# Designing a Nanobody Against a Pentapeptide Repeat-Containing Protein from Vampirovibrio

Target, pentapeptide repeat-containing protein (possibly a single domain of it): MADSHALNLIQEERYLEFNNYVDNAGGVVDLTGAHLRAYDLRKFKLQKADLSGAYLRSADLRSLDLSLARLDGASMKEAKVSGVLFPRYLSAQEIQLSLTFGTRLRADLQLMSLE

Starting nanobody, numbered sequentially like the target: QVQLVESGGGSVQAGGSLRLSCAASGNLSSNDLLGWFRQAPGKEREGVAALIPSSGSTYYADSVKGRFTVSLDNAKNTVYLQMNSLKPEDTALYYCAALRLVLDSGGRVQPTYAYWGQGTQVTVSA

A model of the two together, with the target as the first chain:
């Protein structure tokens, strides 16, 4: 259940208002299941966002720090991801598979045990 | 550097079968995703099937699931696509690809490497 206010701000490219809203919430925002196809997300503070199950097809994520975000079940077919810092529990192969086929991202238990 | 050469394309009537081959020259890495893609005239290229060599895991597009099988022969360094129950909608230029996503020392995504073949035509007549 995505925060409809936060989602509207993204869809309207109102990144200054979004970032202020997120800052007031301690950096967290509920974007679960959000429909974010083809949006440019680069100016939005998403480091602690819950993007579980989000639809990120063709979204521009370049250079974002998503290391503390939740991305379980999100799909990213053809997203732009150069320079992204993903959560460490996602393997390169899992990310590549989602970028190529739009599969839902799944945590890698071996990578979770490394730290 | 990897070179990929597809073969096995051709014309077949609906309901028929074809087996595509993709011979690789050069070393594939453990990070590679080996995939089959297709592009019909006027349409965007789409992923058809993929295989992860390190685990043997496979993935199929919904439109081909149950009809197509991807496999790898490590000894021959060759990837196959067995296509059964072919439909006119499967008509396309079929490409083999080796794809790799690499993380730098800080864990950030580097640009994706992709090696593509020239393609082999598959034509399915009604």
């Amino acid at each position: 259940m995505a925060d409809s206010h936060a989602l509207n701000l993204i869809q309207e490219e109102r990144y200054l208002e979004f970032n202020n809203y997120v800052d007031n919430a301690g950096g967290v925002v509920d974007l679960t299941g959000a429909h974010l196809r083809a949006y440019d997300l680069r100016k939005f503070k998403l480091q602690k966002a819950d993007l579980s199950g989000a639809y990120l097809r063709s979204a521009d994520l370049r250079s974002l720090d998503l290391s503390l975000a939740r991305l379980d079940g999100a799909s990213m077919k053809e997203a732009k991801v150069s320079g992204v810092l993903f959560p460490r529990y996602l393997s390169a192969q899992e990310i590549q598979l989602s970028l190529t086929f739009g599969t839902r991202l799944r945590a890698d238990l071996q990578l979770m045990s490394l730290e | 550097q990897v070179q990929l050469v597809e073969s096995g394309g051709g014309s077949v009537q609906a309901g028929g079968s074809l087996r595509l081959s993709c011979a690789a020259s050069g070393n594939l890495s453990s990070n590679d995703l080996l995939g089959w893609f297709r592009q019909a005239p006027g349409k965007e290229r789409e992923g058809v099937a993929a295989l992860i060599p390190s685990s043997g895991s496979t993935y199929y597009a919904d439109s081909v699931k149950g009809r197509f099988t991807v496999s790898l022969d490590n000894a021959k360094n060759t990837v196959y696509l067995q296509m059964n129950s072919l439909k006119p909608e499967d008509t396309a230029l079929y490409y083999c690809a080796a794809l790799r996503l690499v993380l730098d020392s800080g864990g950030r995504v580097q640009p994706t490497y992709a090696y593509w073949g020239q393609g082999t035509q598959v034509t399915v007549s009604a």

The complexes described here are computer models, and every binding outcome is a prediction drawn from them, not a measurement.

## 1. Leu101→Ile / Gly107→Asn

The first mutant carried two substitutions in CDR3, and its predicted affinity rose, so it became the current lead. Gly107 had only grazed the target loop around Val84, Leu85 and Phe86. Asn107 formed a backbone-to-backbone hydrogen bond with Phe86, while its side chain hydrogen-bonded to the backbones of Pro87 and Leu90 and packed against Arg88. Ile101 kept the contacts of Leu101 with Ile95 and Gln96 on a target helix but lost the one with Ala92. The new polar side chain probably helped, since glycine has none to offer, although the pair was not tested separately.

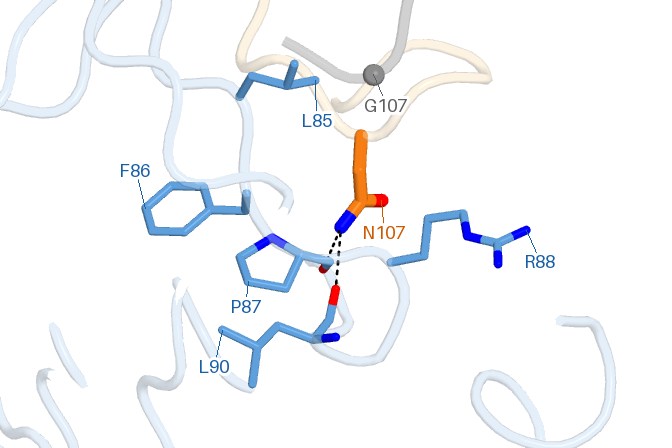
Close-up of Gly107→Asn near target residues Leu85, Phe86, Pro87, Arg88 and Leu90, with the old side chain gray, the new one orange and the target blue. Dashes in these pictures mark polar contacts in a single prediction; the text counts only contacts that most of the models share.

## 2. Asn31→Ile

This substitution in CDR1 is predicted to improve binding, and the mutant replaced the current lead. Neither Asn31 nor Ile31 held a steady contact with the target. The differences appeared next door: the binder's Asp32 now packed against Gln93 and Gln96, and its Leu33 against Thr100, all on the target's helices. The gain may therefore have been indirect, through better-placed neighbors, but the contacts do not show how residue 31 would bring that about.

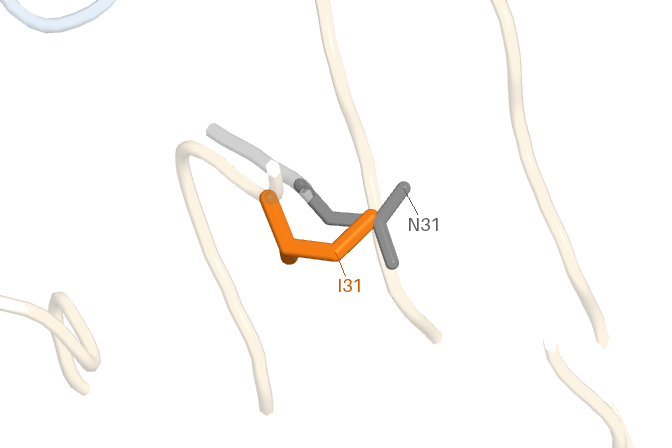
Close-up of Asn31→Ile, where no target residue is close enough to be drawn.

## 3. Gln110→Leu

Near the end of CDR3, a polar side chain gave way to a greasy one of similar size. Predicted affinity stayed about the same, and the current lead was kept. Neither Gln110 nor Leu110 made a steady contact with the target, which fits the flat result.

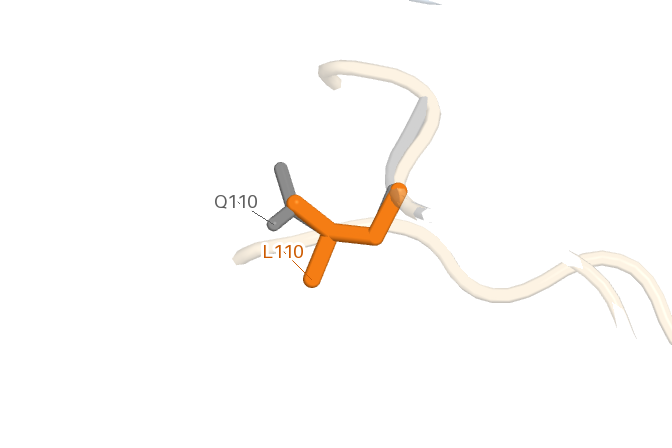
Close-up of Gln110→Leu, where no target residue is close enough to be drawn.

## 4. Ala50→Arg

Here a small CDR2 residue became a long, charged one. The substitution is predicted to impair binding severely, and the current lead stood. Ala50 had packed against Phe101, an aromatic residue on a target helix. With Arg50, the modeling gave no pose that could be trusted, so there are no new contacts to interpret. The likely reason is that a bulky, positively charged side chain fits poorly where a methyl group had sat against an aromatic ring.

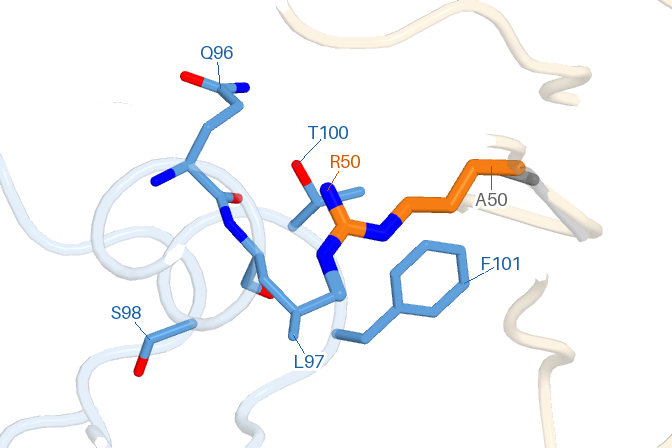
Close-up of Ala50→Arg near target residues Gln96, Leu97, Ser98, Thr100 and Phe101.

## 5. Leu103→Ile

Predicted affinity fell sharply when this CDR3 leucine was exchanged for its isomer, and the mutant was set aside. Leu103 had packed against Ala92 and Ile95 on the target; Ile103 kept only Ala92. Elsewhere, the binder's Asp32 lost its packing on Gln96, Ser54 its hydrogen bond to Gln93, and Val109 its packing on Val84. The side chain of Asn107 did gain a hydrogen bond to the backbone of Phe86. Since the two residues are equally greasy, side-chain shape probably mattered here, though so large a drop is more than the contacts alone would suggest.

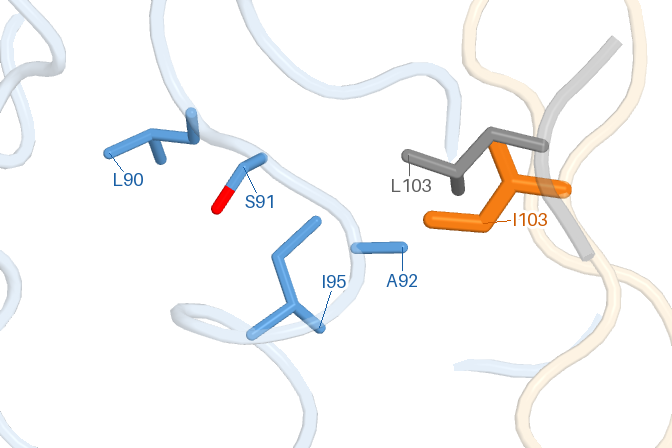
Close-up of Leu103→Ile near target residues Leu90, Ser91, Ala92 and Ile95.

## 6. Tyr59→Ser

In CDR2, a large aromatic residue was cut down to a small polar one, with almost no change in predicted affinity. The current lead was retained. Tyr59 had packed against Leu97 and Phe101 on the target; Ser59 still touched Phe101 but not Leu97. Around it, the hydrogen bond from the binder's Ser54 to Gln93 disappeared while Asp32 gained one to the same glutamine, an exchange that may have helped to balance the loss.

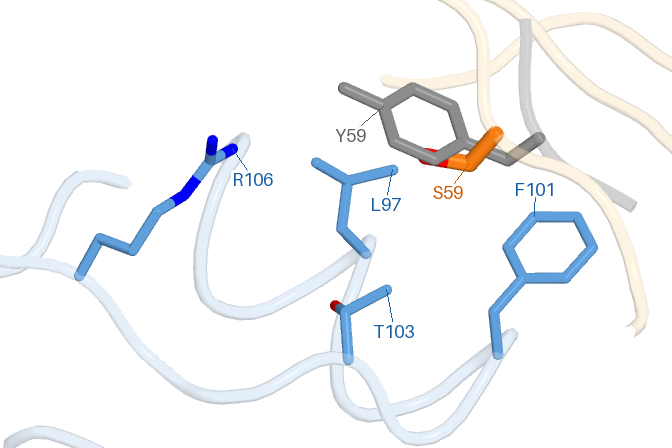
Close-up of Tyr59→Ser near target residues Leu97, Phe101, Thr103 and Arg106.

## 7. Ala50→Leu / Leu99→Phe

Two hydrophobic residues, one in CDR2 and one in CDR3, were enlarged together. The double mutant is predicted to bind far worse, leaving the current lead in place. Contacts at the altered positions survived: Leu50 packed against Phe101 as Ala50 had, and added Thr100, while Phe99 stayed against Gln96. The losses lay in the binder's Asp32, which no longer packed on Gln96, and Ser54, which dropped its hydrogen bond to Gln93. Crowding from the added bulk is a plausible cause, but the pair cannot say which substitution was responsible.

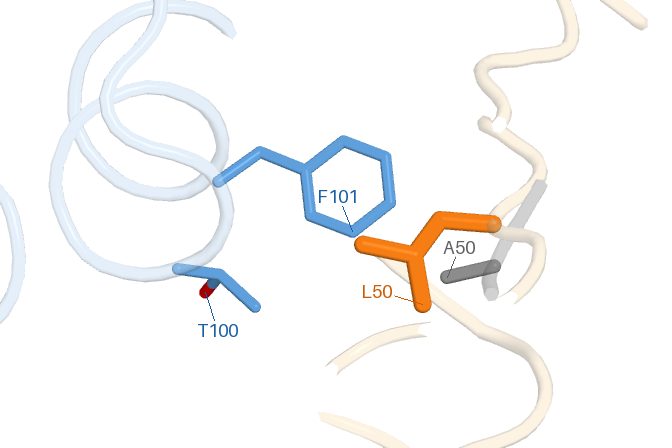
Close-up of Ala50→Leu near target residues Thr100 and Phe101.

## 8. Tyr59→Glu / Asn107→Leu

Pairing a CDR2 change with one in CDR3 brought a steep fall in predicted affinity, and the current lead held. Glu59 still packed against Leu97 and Phe101, and reached Thr103 as well. Leu107 gave up every hydrogen bond Asn107 had made with Phe86, Pro87 and Leu90, and only brushed Val84, Leu85 and Arg88. The binder's Leu103 also lost its packing on Ala92 and Ile95. A greasy side chain cannot replace the hydrogen bonds of asparagine's, which probably contributed, although Glu59 may share the blame.

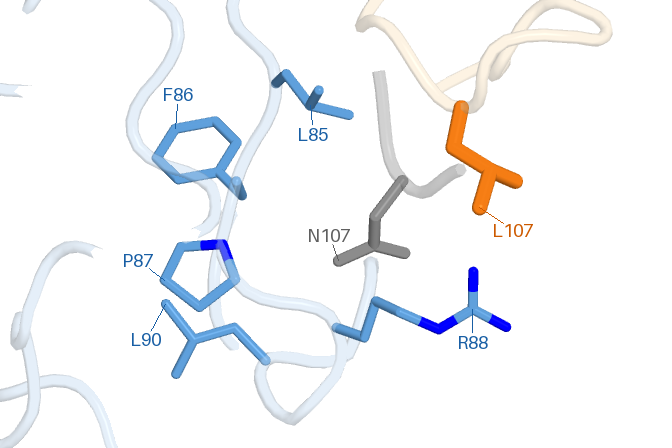
Close-up of Asn107→Leu near target residues Leu85, Phe86, Pro87, Arg88 and Leu90.

## 9. Ser54→Arg / Asp104→Ser

This mutant, altered in CDR2 and CDR3, is predicted to bind less well than the current lead, which was kept. Ser54 had hydrogen-bonded to Gln93 on the target; Arg54 found no steady partner. Residue 104 had no steady contact before or after. The lost hydrogen bond may have played a part, but it had also vanished with Tyr59→Ser at no net cost, so it is unlikely to be the whole explanation.

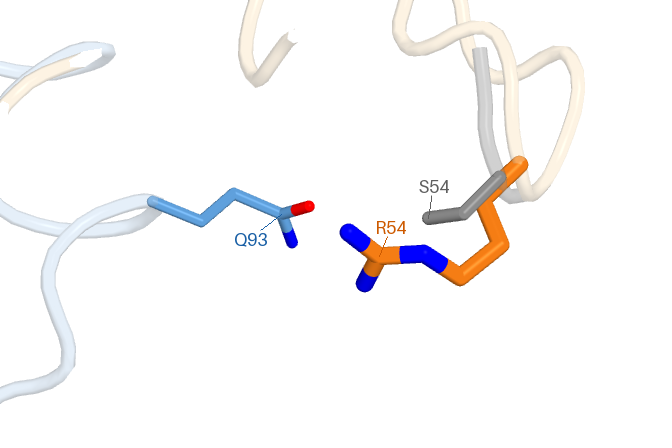
Close-up of Ser54→Arg near target residue Gln93.

## 10. Tyr59→Arg / Val109→Tyr

Predicted affinity dropped heavily for this combination of CDR2 and CDR3 substitutions, and the current lead remained. Arg59 formed a salt bridge with Glu94 and kept its packing on Leu97, but lost Phe101 and sat close to the like-charged Arg106. Tyr109 preserved the backbone hydrogen bonds with Gly83 and Val84, and its larger side chain gained contacts with Val81, Ile95 and Leu99 and a hydrogen bond to Gln96. Meanwhile, the binder's Asp32, Leu33 and Ser54 each lost a helix contact. The bulk of Tyr109 may have disturbed the fit, but the two changes cannot be separated.

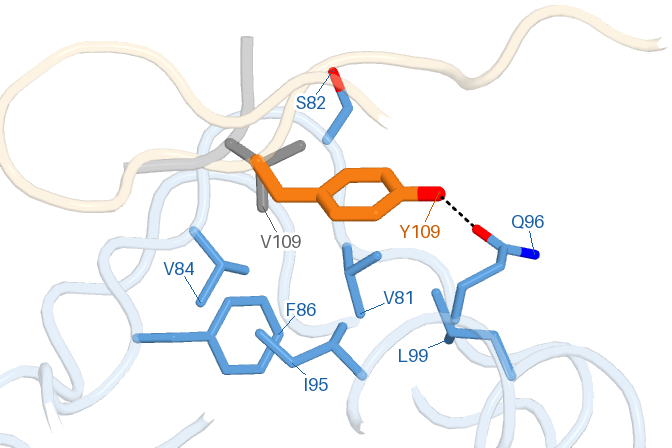
Close-up of Val109→Tyr near target residues Val81, Ser82, Val84, Phe86, Ile95, Gln96 and Leu99.

## 11. Ile52→Asn / Arg108→Lys

With one substitution in CDR2 and another in CDR3, this mutant is predicted to impair binding, so the current lead was unchanged. Asn52 hydrogen-bonded to Gln93, which Ile52 had only lightly touched. Lys108 still packed against Gly83 and Leu85, but the hydrogen bond from Arg108's side chain to the backbone of Gly83 was gone. Lysine keeps the positive charge but has fewer hydrogen-bonding groups than arginine, a possible reason for the decline. The binder's Asp32 and Ser54 also lost their contacts with Gln93.

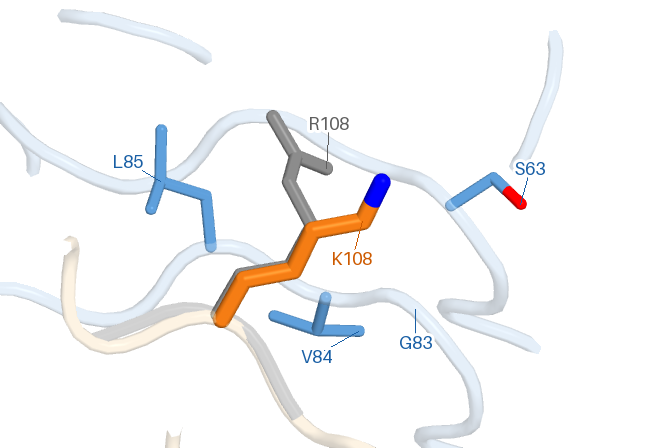
Close-up of Arg108→Lys near target residues Ser63, Gly83, Val84 and Leu85.

## 12. Val109→Arg

Changed alone, this CDR3 position gave a much lower predicted affinity, and the current lead stayed. Val109 had packed against Val84 and Phe86 in a target loop, with backbone hydrogen bonds to Gly83 and Val84. No reliable placement emerged for the Arg109 mutant, so its contacts cannot be compared. A long, charged side chain is probably a poor substitute for a compact, greasy one among these hydrophobic neighbors.

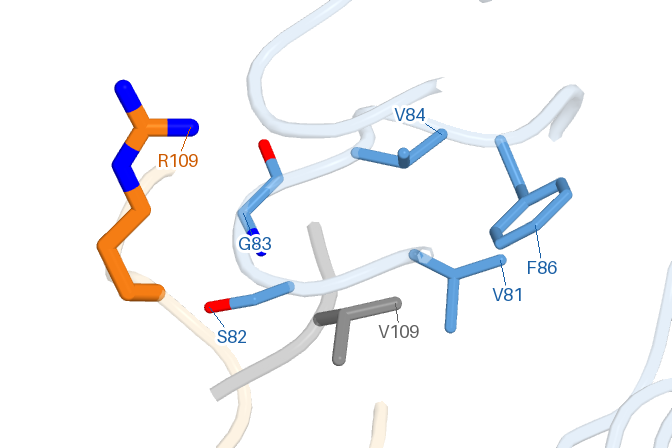
Close-up of Val109→Arg, laid onto the earlier design's pose, near target residues Val81, Ser82, Gly83, Val84 and Phe86.

## 13. Ala50→Val / Leu103→Tyr

This pair, in CDR2 and CDR3, is predicted to weaken binding, and the current lead was not replaced. Val50 still packed against Phe101. Tyr103 kept Ala92 but lost Ile95. The binder's Arg108 gained a hydrogen bond to the backbone of Ser63 and packing on Val84, yet Asn107 lost its backbone hydrogen bond with Phe86, Leu33 its contact with Thr100, and Ser54 its bond to Gln93. Either enlarged side chain could have upset the fit.

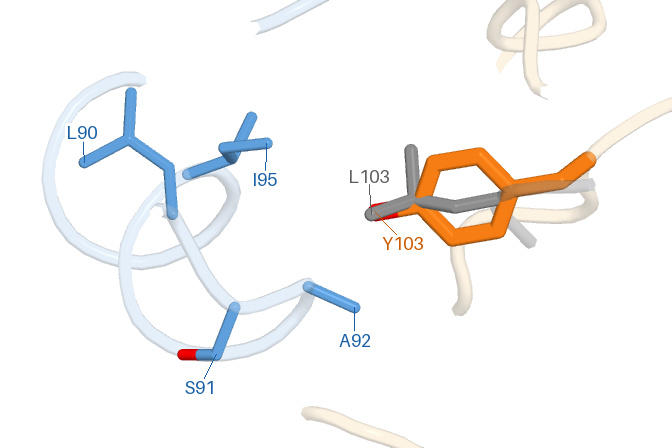
Close-up of Leu103→Tyr near target residues Leu90, Ser91, Ala92 and Ile95.

## 14. Ile101→Lys / Leu103→Ser

Two greasy CDR3 residues became polar, and predicted affinity fell far below that of the current lead, which was kept. Ile101 had packed against Ala92, Ile95 and Gln96, and Leu103 against Ala92 and Ile95. Lys101 and Ser103 held no steady contact, and the whole binder shifted on the target. Losing hydrophobic side chains opposite Ala92 and Ile95 likely explains much of the damage, though not how it divides between the two positions.

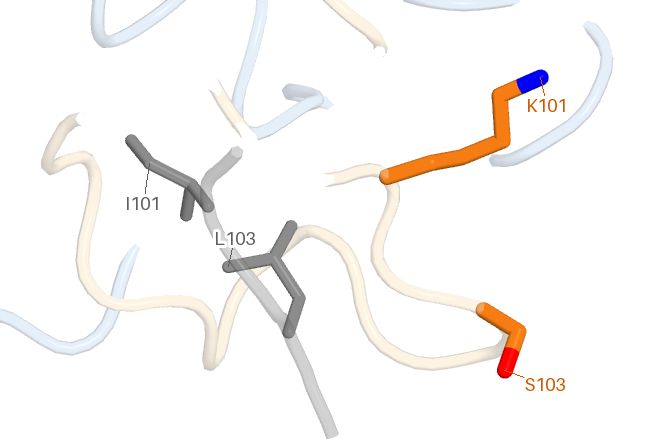
Close-up of Ile101→Lys and Leu103→Ser, with the old binder laid onto the new pose and no target residue close enough to be drawn.

## 15. Asp32→Asn / Pro111→Ser

The last mutant combined a CDR1 substitution with one at the end of CDR3. It is predicted to improve binding and became the new lead. Asn32 packed against Ala92, Gln93 and Gln96 just as Asp32 had, and residue 111 made no steady contact in either form. The binder's Val109 even lost its packing on Val84. The contacts therefore do not explain the gain; removing a negative charge at position 32 may have helped, but that remains a guess.

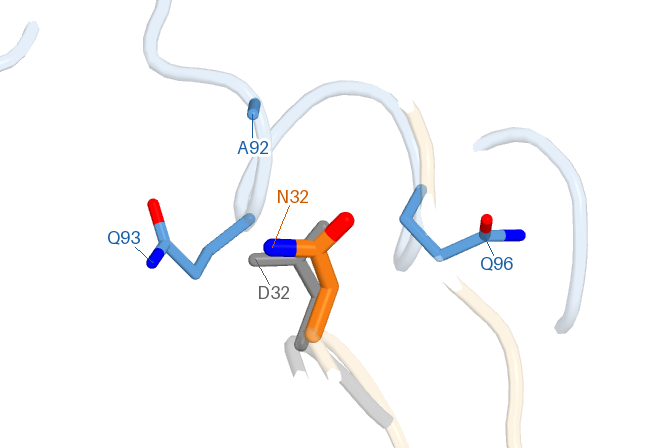
Close-up of Asp32→Asn near target residues Ala92, Gln93 and Gln96.

The best design overall was this last mutant, which carries Asn31→Ile, Asp32→Asn, Leu101→Ile, Gly107→Asn and Pro111→Ser. Its predicted affinity is far better than that of the starting nanobody.

Final design: QVQLVESGGGSVQAGGSLRLSCAASGNLSSINLLGWFRQAPGKEREGVAALIPSSGSTYYADSVKGRFTVSLDNAKNTVYLQMNSLKPEDTALYYCAALRIVLDSGNRVQSTYAYWGQGTQVTVSA

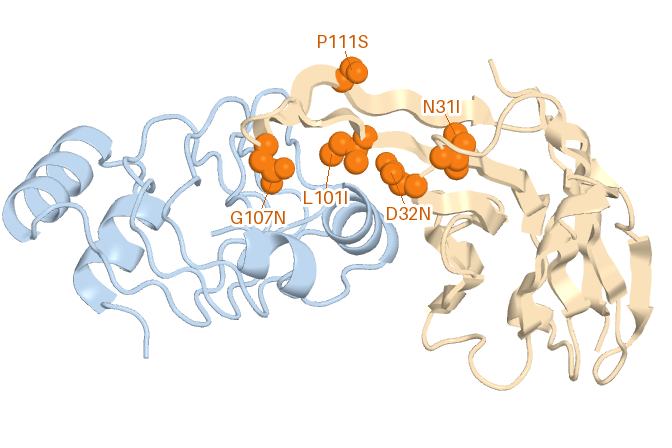
The whole final complex, with the target pale blue, the binder pale orange and the side chains that differ from the start shown as orange spheres.

## What this target wants from a binder

The predictions favor a binder that sets greasy side chains against the target's helices and hydrogen-bonds to its nearby loop. On the helix side, binder position 103 favors leucine: isoleucine alone was much worse, and tyrosine and serine appeared only in losing pairs. Position 101 suits isoleucine, while lysine there belonged to a failed pair. Position 50, against Phe101, seems to need a small residue. Arginine alone was very poor, and leucine and valine fared badly in combinations.

Along the loop from Gly83 to Leu90, asparagine at 107 and arginine at 108 can hydrogen-bond to the target's backbone, though their replacements were tested only in pairs. Position 109 favors compact, greasy valine; arginine alone was very damaging, and tyrosine came in a losing pair.

Other positions look more forgiving. Tyr59 could become serine at little predicted cost, but charged residues there appeared only in losing pairs. Position 110 accepted leucine without effect. Isoleucine at 31 helped without touching the target, and asparagine at 32 came with a gain shared with position 111. Above all, the predictions advise against bulk or charge at positions 50 and 109, and against polar replacements for the greasy residues facing Ala92 and Ile95.